Engineer: The target is a bacterial HTH arsR-type domain-containing protein.

Target sequence: MKSLLHPSLDTITVEQVLYALSEPTRLAIFKQLYACQQERNCSFFSDLGQKNNLSHHFKILRESGIIHVRIEGRQRFISLRQAELDKKFSGLLIAIYKNS

Starting minibinder: QFSLAYQGEDLAEEIRYYAKDEPEIELEQDGNVLDVTAIATMTKKDADDVEKIYRGYADENYRVTGTRSSEPLSGGLSRTTFTIRIIDLNQ

Backbone model:
């Protein structure tokens, strides 16, 4: 199975997380993933923007350590790195979710 | 953080994602310059999307230039050649 590069937990900063979630589309993606608590095919988010624009947002979210992208054939599946982020940034994700 | 080589592999994966076949992709790095050459079968719409993606790699850290050409095939597909250069501005 081929996978994309994801940053290790020790390299993720709160500044990168806050930057990644400061954009409305990326915040919406985060909120939907937080609410569903499961992996989603990237097409699930198609109503949030055009495919190329969503690819840009997914890249930022991945490089900021917020999501994991799993490649299966020609499909991409998106999940929230919640357990890791909750461990490193206690209470951060729920605070963002509740107040957005 | 993320290297120039990483950005090249990320772009290669985007091209594979949009291609209808297994694309021919060549990555060649010389210092702070990465050249990506790719030949893939895709629709004009998909080629347009791929171009928007690689142009979007440009920021304060990277300059991106490139050209593409397409040879029409049947069924709304084209044989598209991408010639892309990514320059790391921090080296």
């Amino acid at each position: 199975m081929k996978s994309l590069l994801h940053p290790s937990l020790d390299t993720i900063t709160v500044e990168q997380v806050l930057y990644a979630l400061s954009e409305p589309t990326r915040l919406a993606i985060f909120k939907q993933l937080y609410a569903c608590q499961q992996e989603r095919n990237c097409s699930f988010f198609s109503d949030l923007g055009q495919k190329n624009n969503l690819s840009h947002h997914f890249k930022i979210l991945r490089e900021s350590g917020i999501i994991h992208v799993r490649i299966e054939g020609r499909q991409r599946f998106i999940s929230l790195r919640q357990a890791e982020l909750d461990k490193k940034f206690s209470g951060l994700l729920i605070a963002i979710y509740k107040n957005s | 953080q993320f290297s120039l080589a990483y950005q090249g592999e990320d772009l290669a994966e985007e091209i594979r994602y949009y291609a209808k076949d297994e694309p021919e992709i060549e990555l060649e790095q010389d210092g702070n310059v990465l050249d990506v050459t790719a030949i893939a079968t895709m629709t004009k719409k998909d080629a347009d999307d791929v171009e928007k993606i690689y142009r979007g790699y440009a920021d304060e850290n990277y300059r991106v230039t490139g050209t593409r050409s397409s040879e029409p095939l049947s069924g709304g597909l084209s044989r598209t050649t991408f010639t892309i250069r990514i320059i790391d501005l921090n080296q």

Analyst: None of these binders has been made or tested, so every structure and binding effect is a prediction.

Engineer: What does A19L do, in the loop after the binder's first helix?

Analyst: Predicted binding is essentially unchanged, so the starting design remains the template, the design each mutant is built on and compared with. Alanine and leucine both make a backbone hydrogen bond to target R74, which may explain the tolerance. Elsewhere, some contacts form and others disappear.

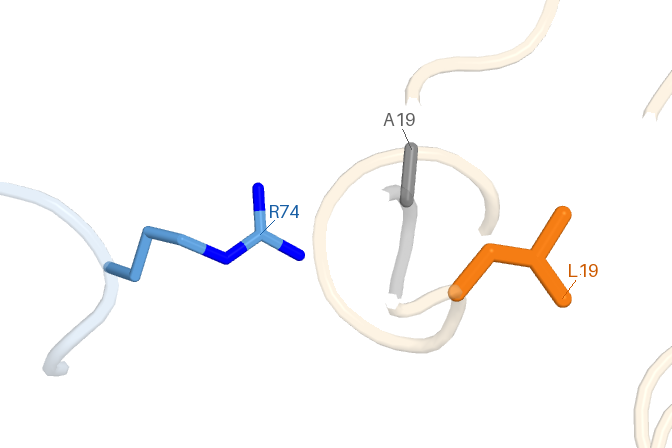
A19L beside target R74, with the old side chain gray, the new one orange and target residues blue. In every panel, a dashed line is a polar contact in that particular model; only those that persist from model to model count as bonds in the text.

Engineer: And I53M, in the second helix?

Analyst: Computed binding goes down sharply, and isoleucine stays. Binder I53 rests against target N52, whereas the methionine mutant has no reliable bound arrangement. The shorter, branched side chain may fit here better than a flexible one.

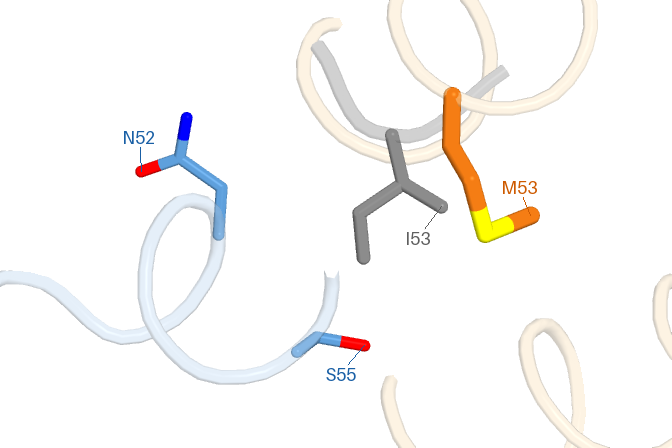
I53M with target N52 and S55.

Engineer: How does Y17K fare in the first helix?

Analyst: It is far less likely to bind, by the model. Binder Y17 lies against target K51, R74 and R76, and with lysine the binder cannot be placed confidently. A ring can cover the long side chains of these basic residues, while another positive charge would probably repel them.

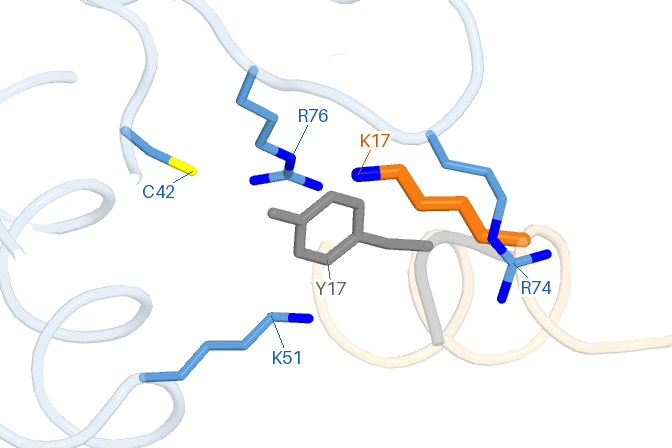
Y17K among target C42, K51, R74 and R76.

Engineer: What about F2N, in the binder's opening loop?

Analyst: Predicted binding is reduced. Binder F2 nestles against target L5, P7 and E63, but the asparagine mutant gives no convincing complex. A small polar amide is probably a poor substitute for a ring on this partly hydrophobic patch.

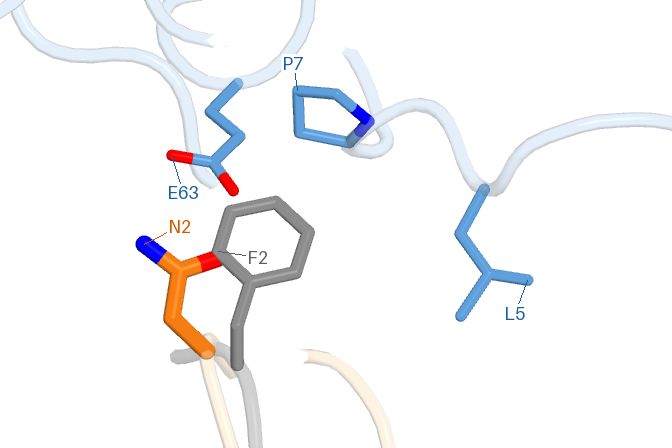
F2N near target L5, P7 and E63.

Engineer: What happens with G56F, in the second helix?

Analyst: The modelled interface improves, and this mutant becomes the template. Glycine has no steady contact, while phenylalanine reaches target H56. The added packing may be responsible, as may the removal of a flexible glycine from a helix. Elsewhere, binder R16 no longer sits close to the like charge of target K2, though binder D10 approaches target E63.

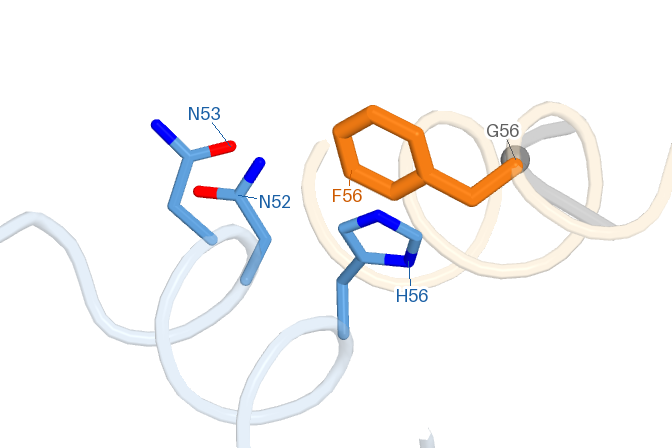
G56F with target N52, N53 and H56.

Engineer: Back in the first helix, what does E14N do?

Analyst: It is expected to hurt badly. Binder E14 forms a salt bridge with target R76, and with asparagine no dependable binding mode emerges. The replacement is both shorter and neutral, so lost reach, lost charge or both could be the cause.

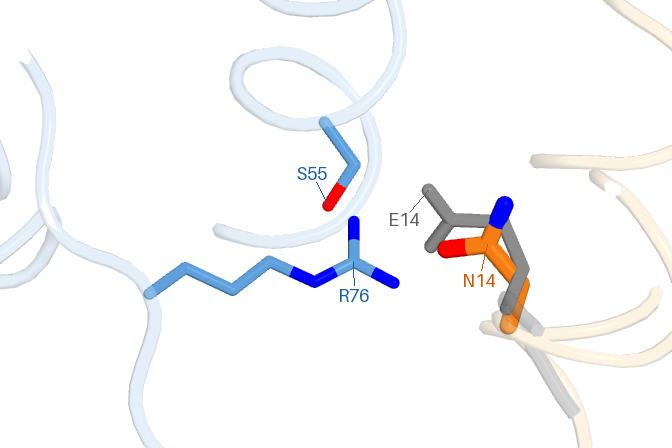
E14N beside target S55 and R76.

Engineer: What if the new phenylalanine becomes alanine, F56A?

Analyst: Computed binding stays about level, and the template keeps F56. Alanine still touches target H56. This suggests that the earlier gain needs no aromatic ring, and that a small side chain suited to a helix is enough.

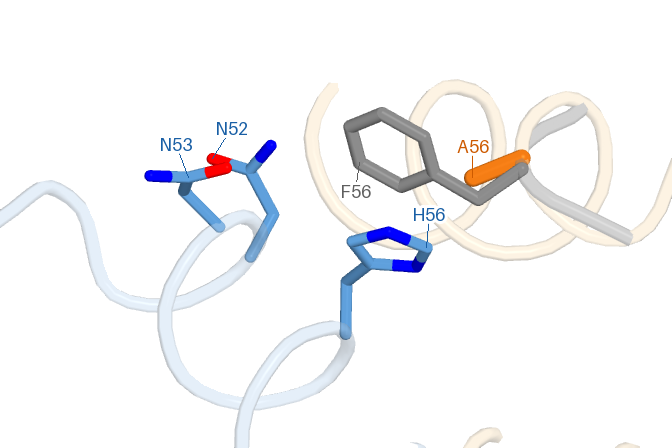
F56A with target N52, N53 and H56.

Engineer: How about D10L, in the first helix?

Analyst: The modelled interface deteriorates. Binder D10 makes salt bridges with target K59 and R62, whereas leucine only leans on K59. Binder Y6 also loses its hydrogen bonds to target R62 and E63. Relieving the like-charge contact with target E63 and adding hydrogen bonds elsewhere apparently cannot make up for that network.

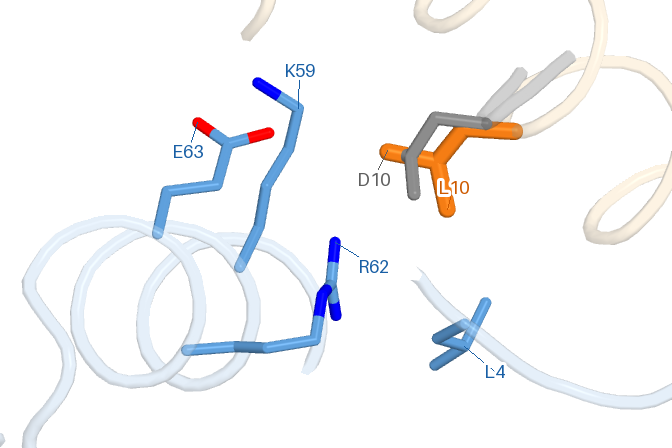
D10L among target L4, K59, R62 and E63.

Engineer: And Y18R, at the end of that helix?

Analyst: Predicted binding is greatly reduced. Binder Y18 lies along target K51, and the arginine mutant has no trustworthy placement. As at binder position 17, the likely trouble is trading a ring for a positive charge beside a basic patch.

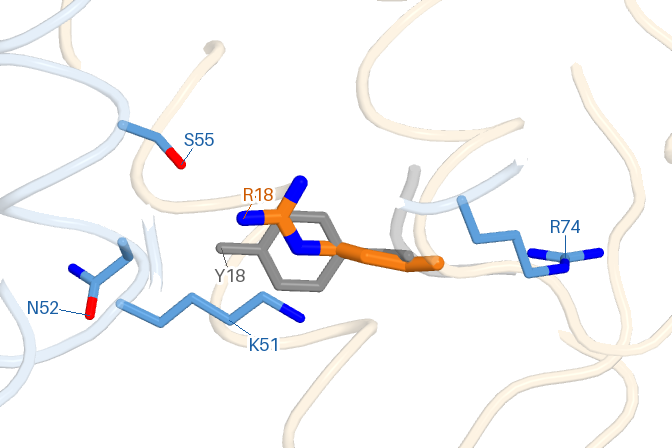
Y18R laid onto the earlier design's pose, with target K51, N52, S55 and R74.

Engineer: What does the charge reversal K52E do in the second helix?

Analyst: Computed binding goes up, and E52 joins F56 in the template. Lysine simply touches target N52, while glutamate hydrogen-bonds to it. That bond, and perhaps a better charge match to this largely basic site, seems to outweigh the lost contacts of binder K20 with target R74 and binder I53 with target S55.

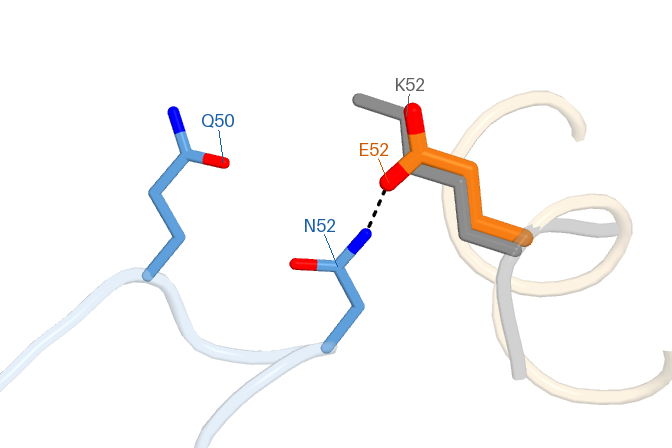
K52E near target Q50 and N52.

Engineer: What comes of two loop replacements together, F2R+A19V?

Analyst: This mutant is much less likely to bind, by the model, and neither replacement is kept. Arginine gives up the packing of binder F2 against target L5 and E63, while valine retains the backbone bond to target R74. Binder Q7 and D49 also lose their contacts with target K59 and N52, respectively. Position 2 is a reasonable suspect given F2N, but the two effects cannot be separated.

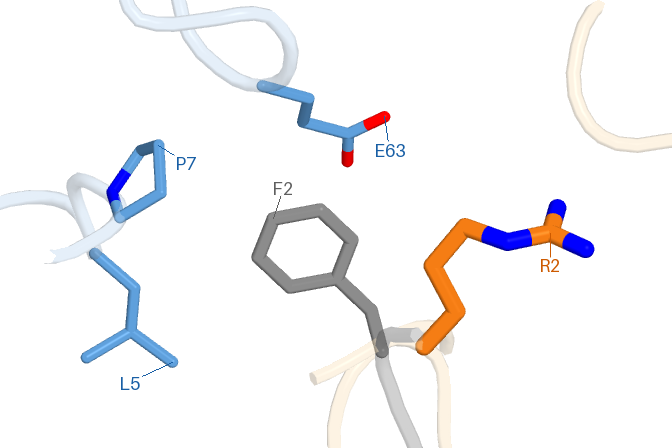
F2R with target L5, P7 and E63.

Engineer: How does Q7E do, in the first helix?

Analyst: Predicted binding is improved, so E7 enters the template. A hydrogen bond to target K59 becomes a salt bridge, and binder Y18 gains a hydrogen bond to the backbone of target N52. Glutamate adds charge with little change in shape, and its attraction to the lysine presumably exceeds any repulsion from nearby target E63.

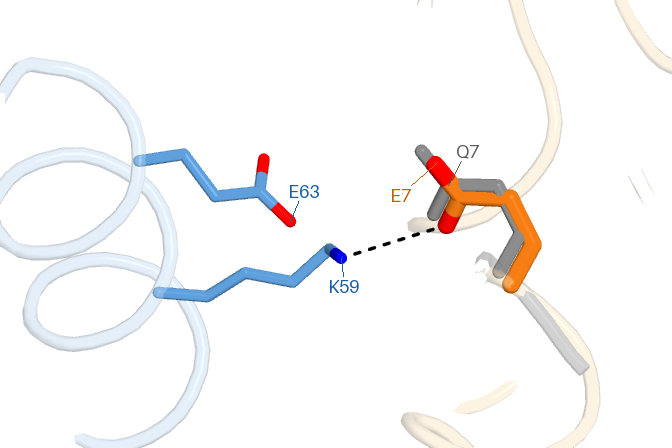
Q7E beside target K59 and E63.

Engineer: And R16K, further along the same helix?

Analyst: Computed binding falls steeply. Binder R16 only grazes target K2 and R74, and lysine, which keeps the charge, only grazes R74. These faint contacts do not explain so large a loss.

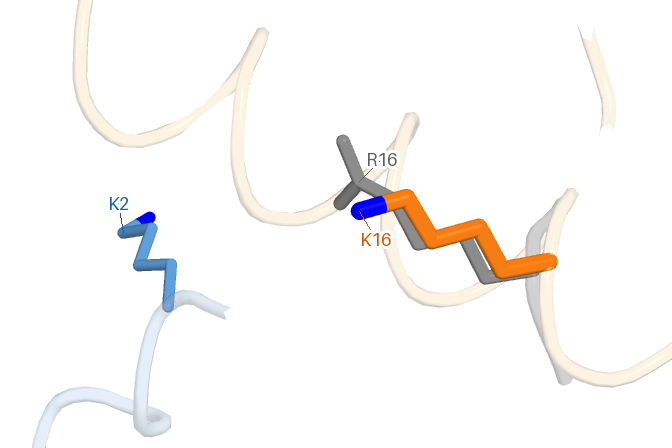
R16K near target K2.

Engineer: What about K20S+D59N, both in binder loops?

Analyst: The pair is expected to help, and both pass into the template. Binder position 20 just brushes target R74 before and after, and position 59 has no steady contact either way. Elsewhere, binder E13 gains a salt bridge with target R76. Removing a lysine near the target's arginines could be favorable, but neither replacement can be credited alone.

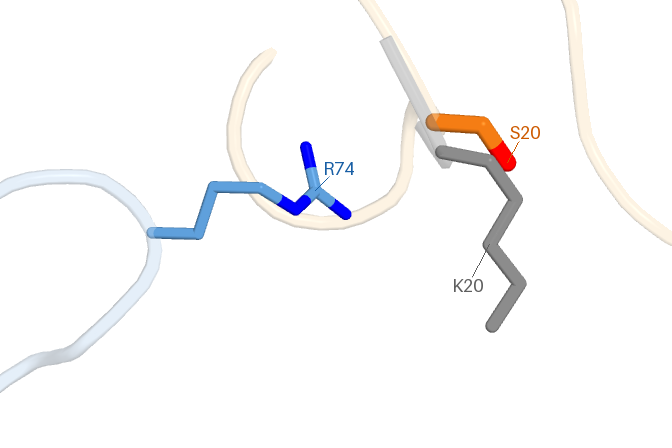
K20S beside target R74.

Engineer: What does A19I do in the loop after the first helix?

Analyst: Predicted binding is reduced, so alanine stays. The backbone bond to target R74 survives, but binder E13 loses its packing on target I71 and both its backbone bond and salt bridge to target R76. Since leucine is tolerated on the starting design, isoleucine's branching close to the backbone may matter more than its size, although the templates differ.

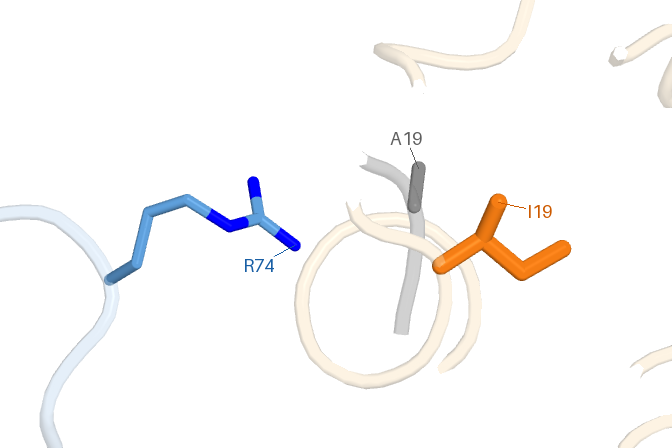
A19I beside target R74.

Engineer: How about Y57F, in the second helix?

Analyst: Computed binding goes down. Both rings rest on target K59, so the contacts offer no clear reason. The tyrosine hydroxyl appears to contribute something, and the template keeps it.

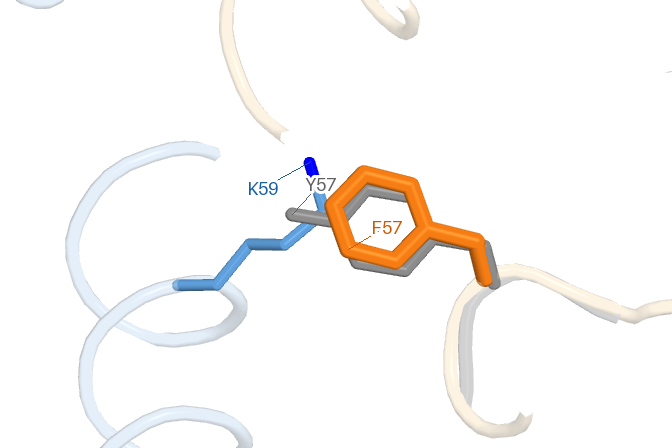
Y57F with target K59.

Engineer: What is the effect of E14Q, in the first helix?

Analyst: The modelled interface deteriorates severely. The salt bridge to target R76 gives way to glancing contacts with target S55 and R76. Glutamine has about the reach of glutamate, so this points to the negative charge as the important feature.

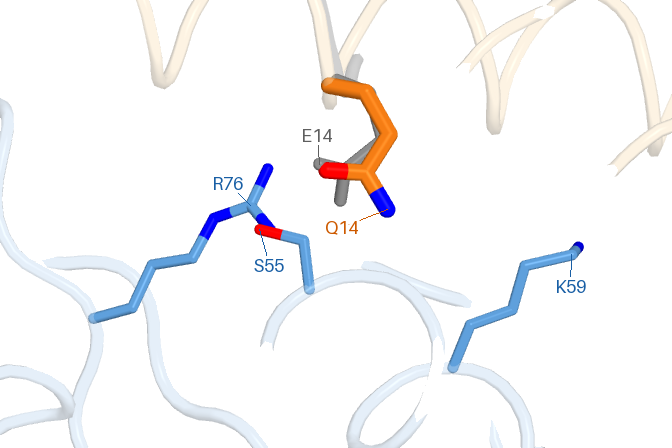
E14Q among target S55, K59 and R76.

Engineer: And D49N, in the second helix?

Analyst: It is expected to hurt. Binder D49 sits against target N52, while asparagine holds no steady contact, and binder Y18 loses a hydrogen bond to the backbone of target K51. The acid may help seat this helix near the basic surface, even without a salt bridge.

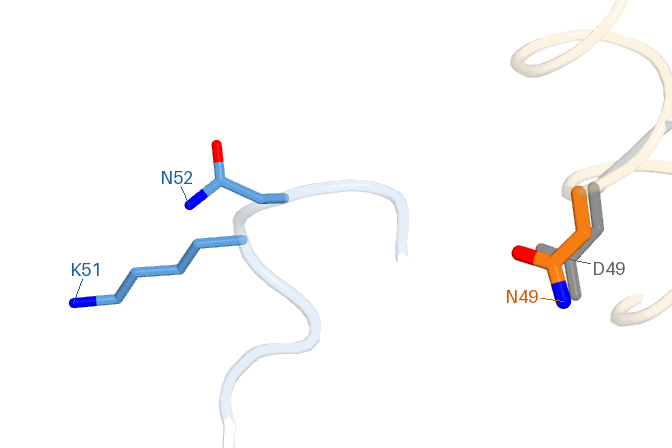
D49N near target K51 and N52.

Engineer: What does E14W do in the first helix?

Analyst: Predicted binding drops a long way. With tryptophan in place of the glutamate that pairs with target R76, the model settles on no credible complex. Bulk may add to the problem, but all three replacements at binder position 14 share the loss of negative charge.

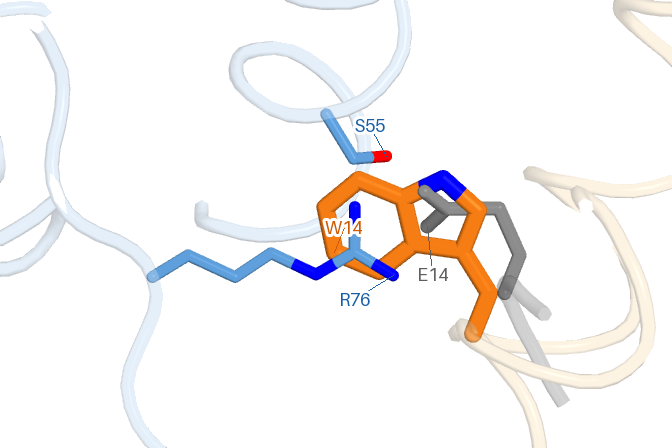
E14W beside target S55 and R76.

Engineer: Which design comes out best overall?

Analyst: The one carrying Q7E+K20S+K52E+G56F+D59N. Its predicted binding is much improved over the start, and its interface is modelled with confidence.

Final sequence: QFSLAYEGEDLAEEIRYYASDEPEIELEQDGNVLDVTAIATMTKKDADDVEEIYRFYANENYRVTGTRSSEPLSGGLSRTTFTIRIIDLNQ

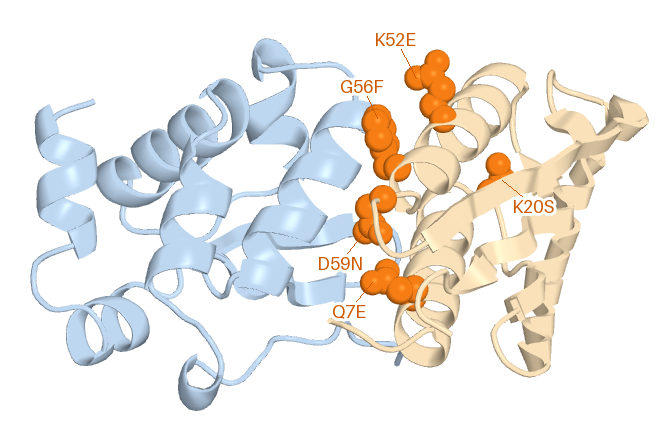
The final complex, with the target pale blue, the binder pale orange and side chains that differ from the start as orange spheres.

Engineer: So what does this target want from a binder?

Analyst: The predictions favor an acidic first helix facing the target's basic residues. Binder E7 pairs with target K59, binder D10 with target K59 and R62, and binder E13 and E14 with target R76, with E14 especially sensitive to replacement. Aromatic rings flank these acids. At one end, binder F2 and Y6 cover target L5 and E63, and at the other, binder Y17 and Y18 lie against target K51. Binder position 19 bonds to target R74 through the backbone, and alanine suffices there.

On the second helix, the model favors binder D49, E52 and I53 around target N52, phenylalanine or alanine at binder position 56 against target H56, and tyrosine at binder position 57 against target K59.

The predictions argue against neutralizing binder D10, E14 or D49, putting positive charges at binder positions 17 or 18, making position 2 polar or placing isoleucine at 19. Even conservative replacements deserve caution, since R16K, I53M and Y57F all lower computed binding.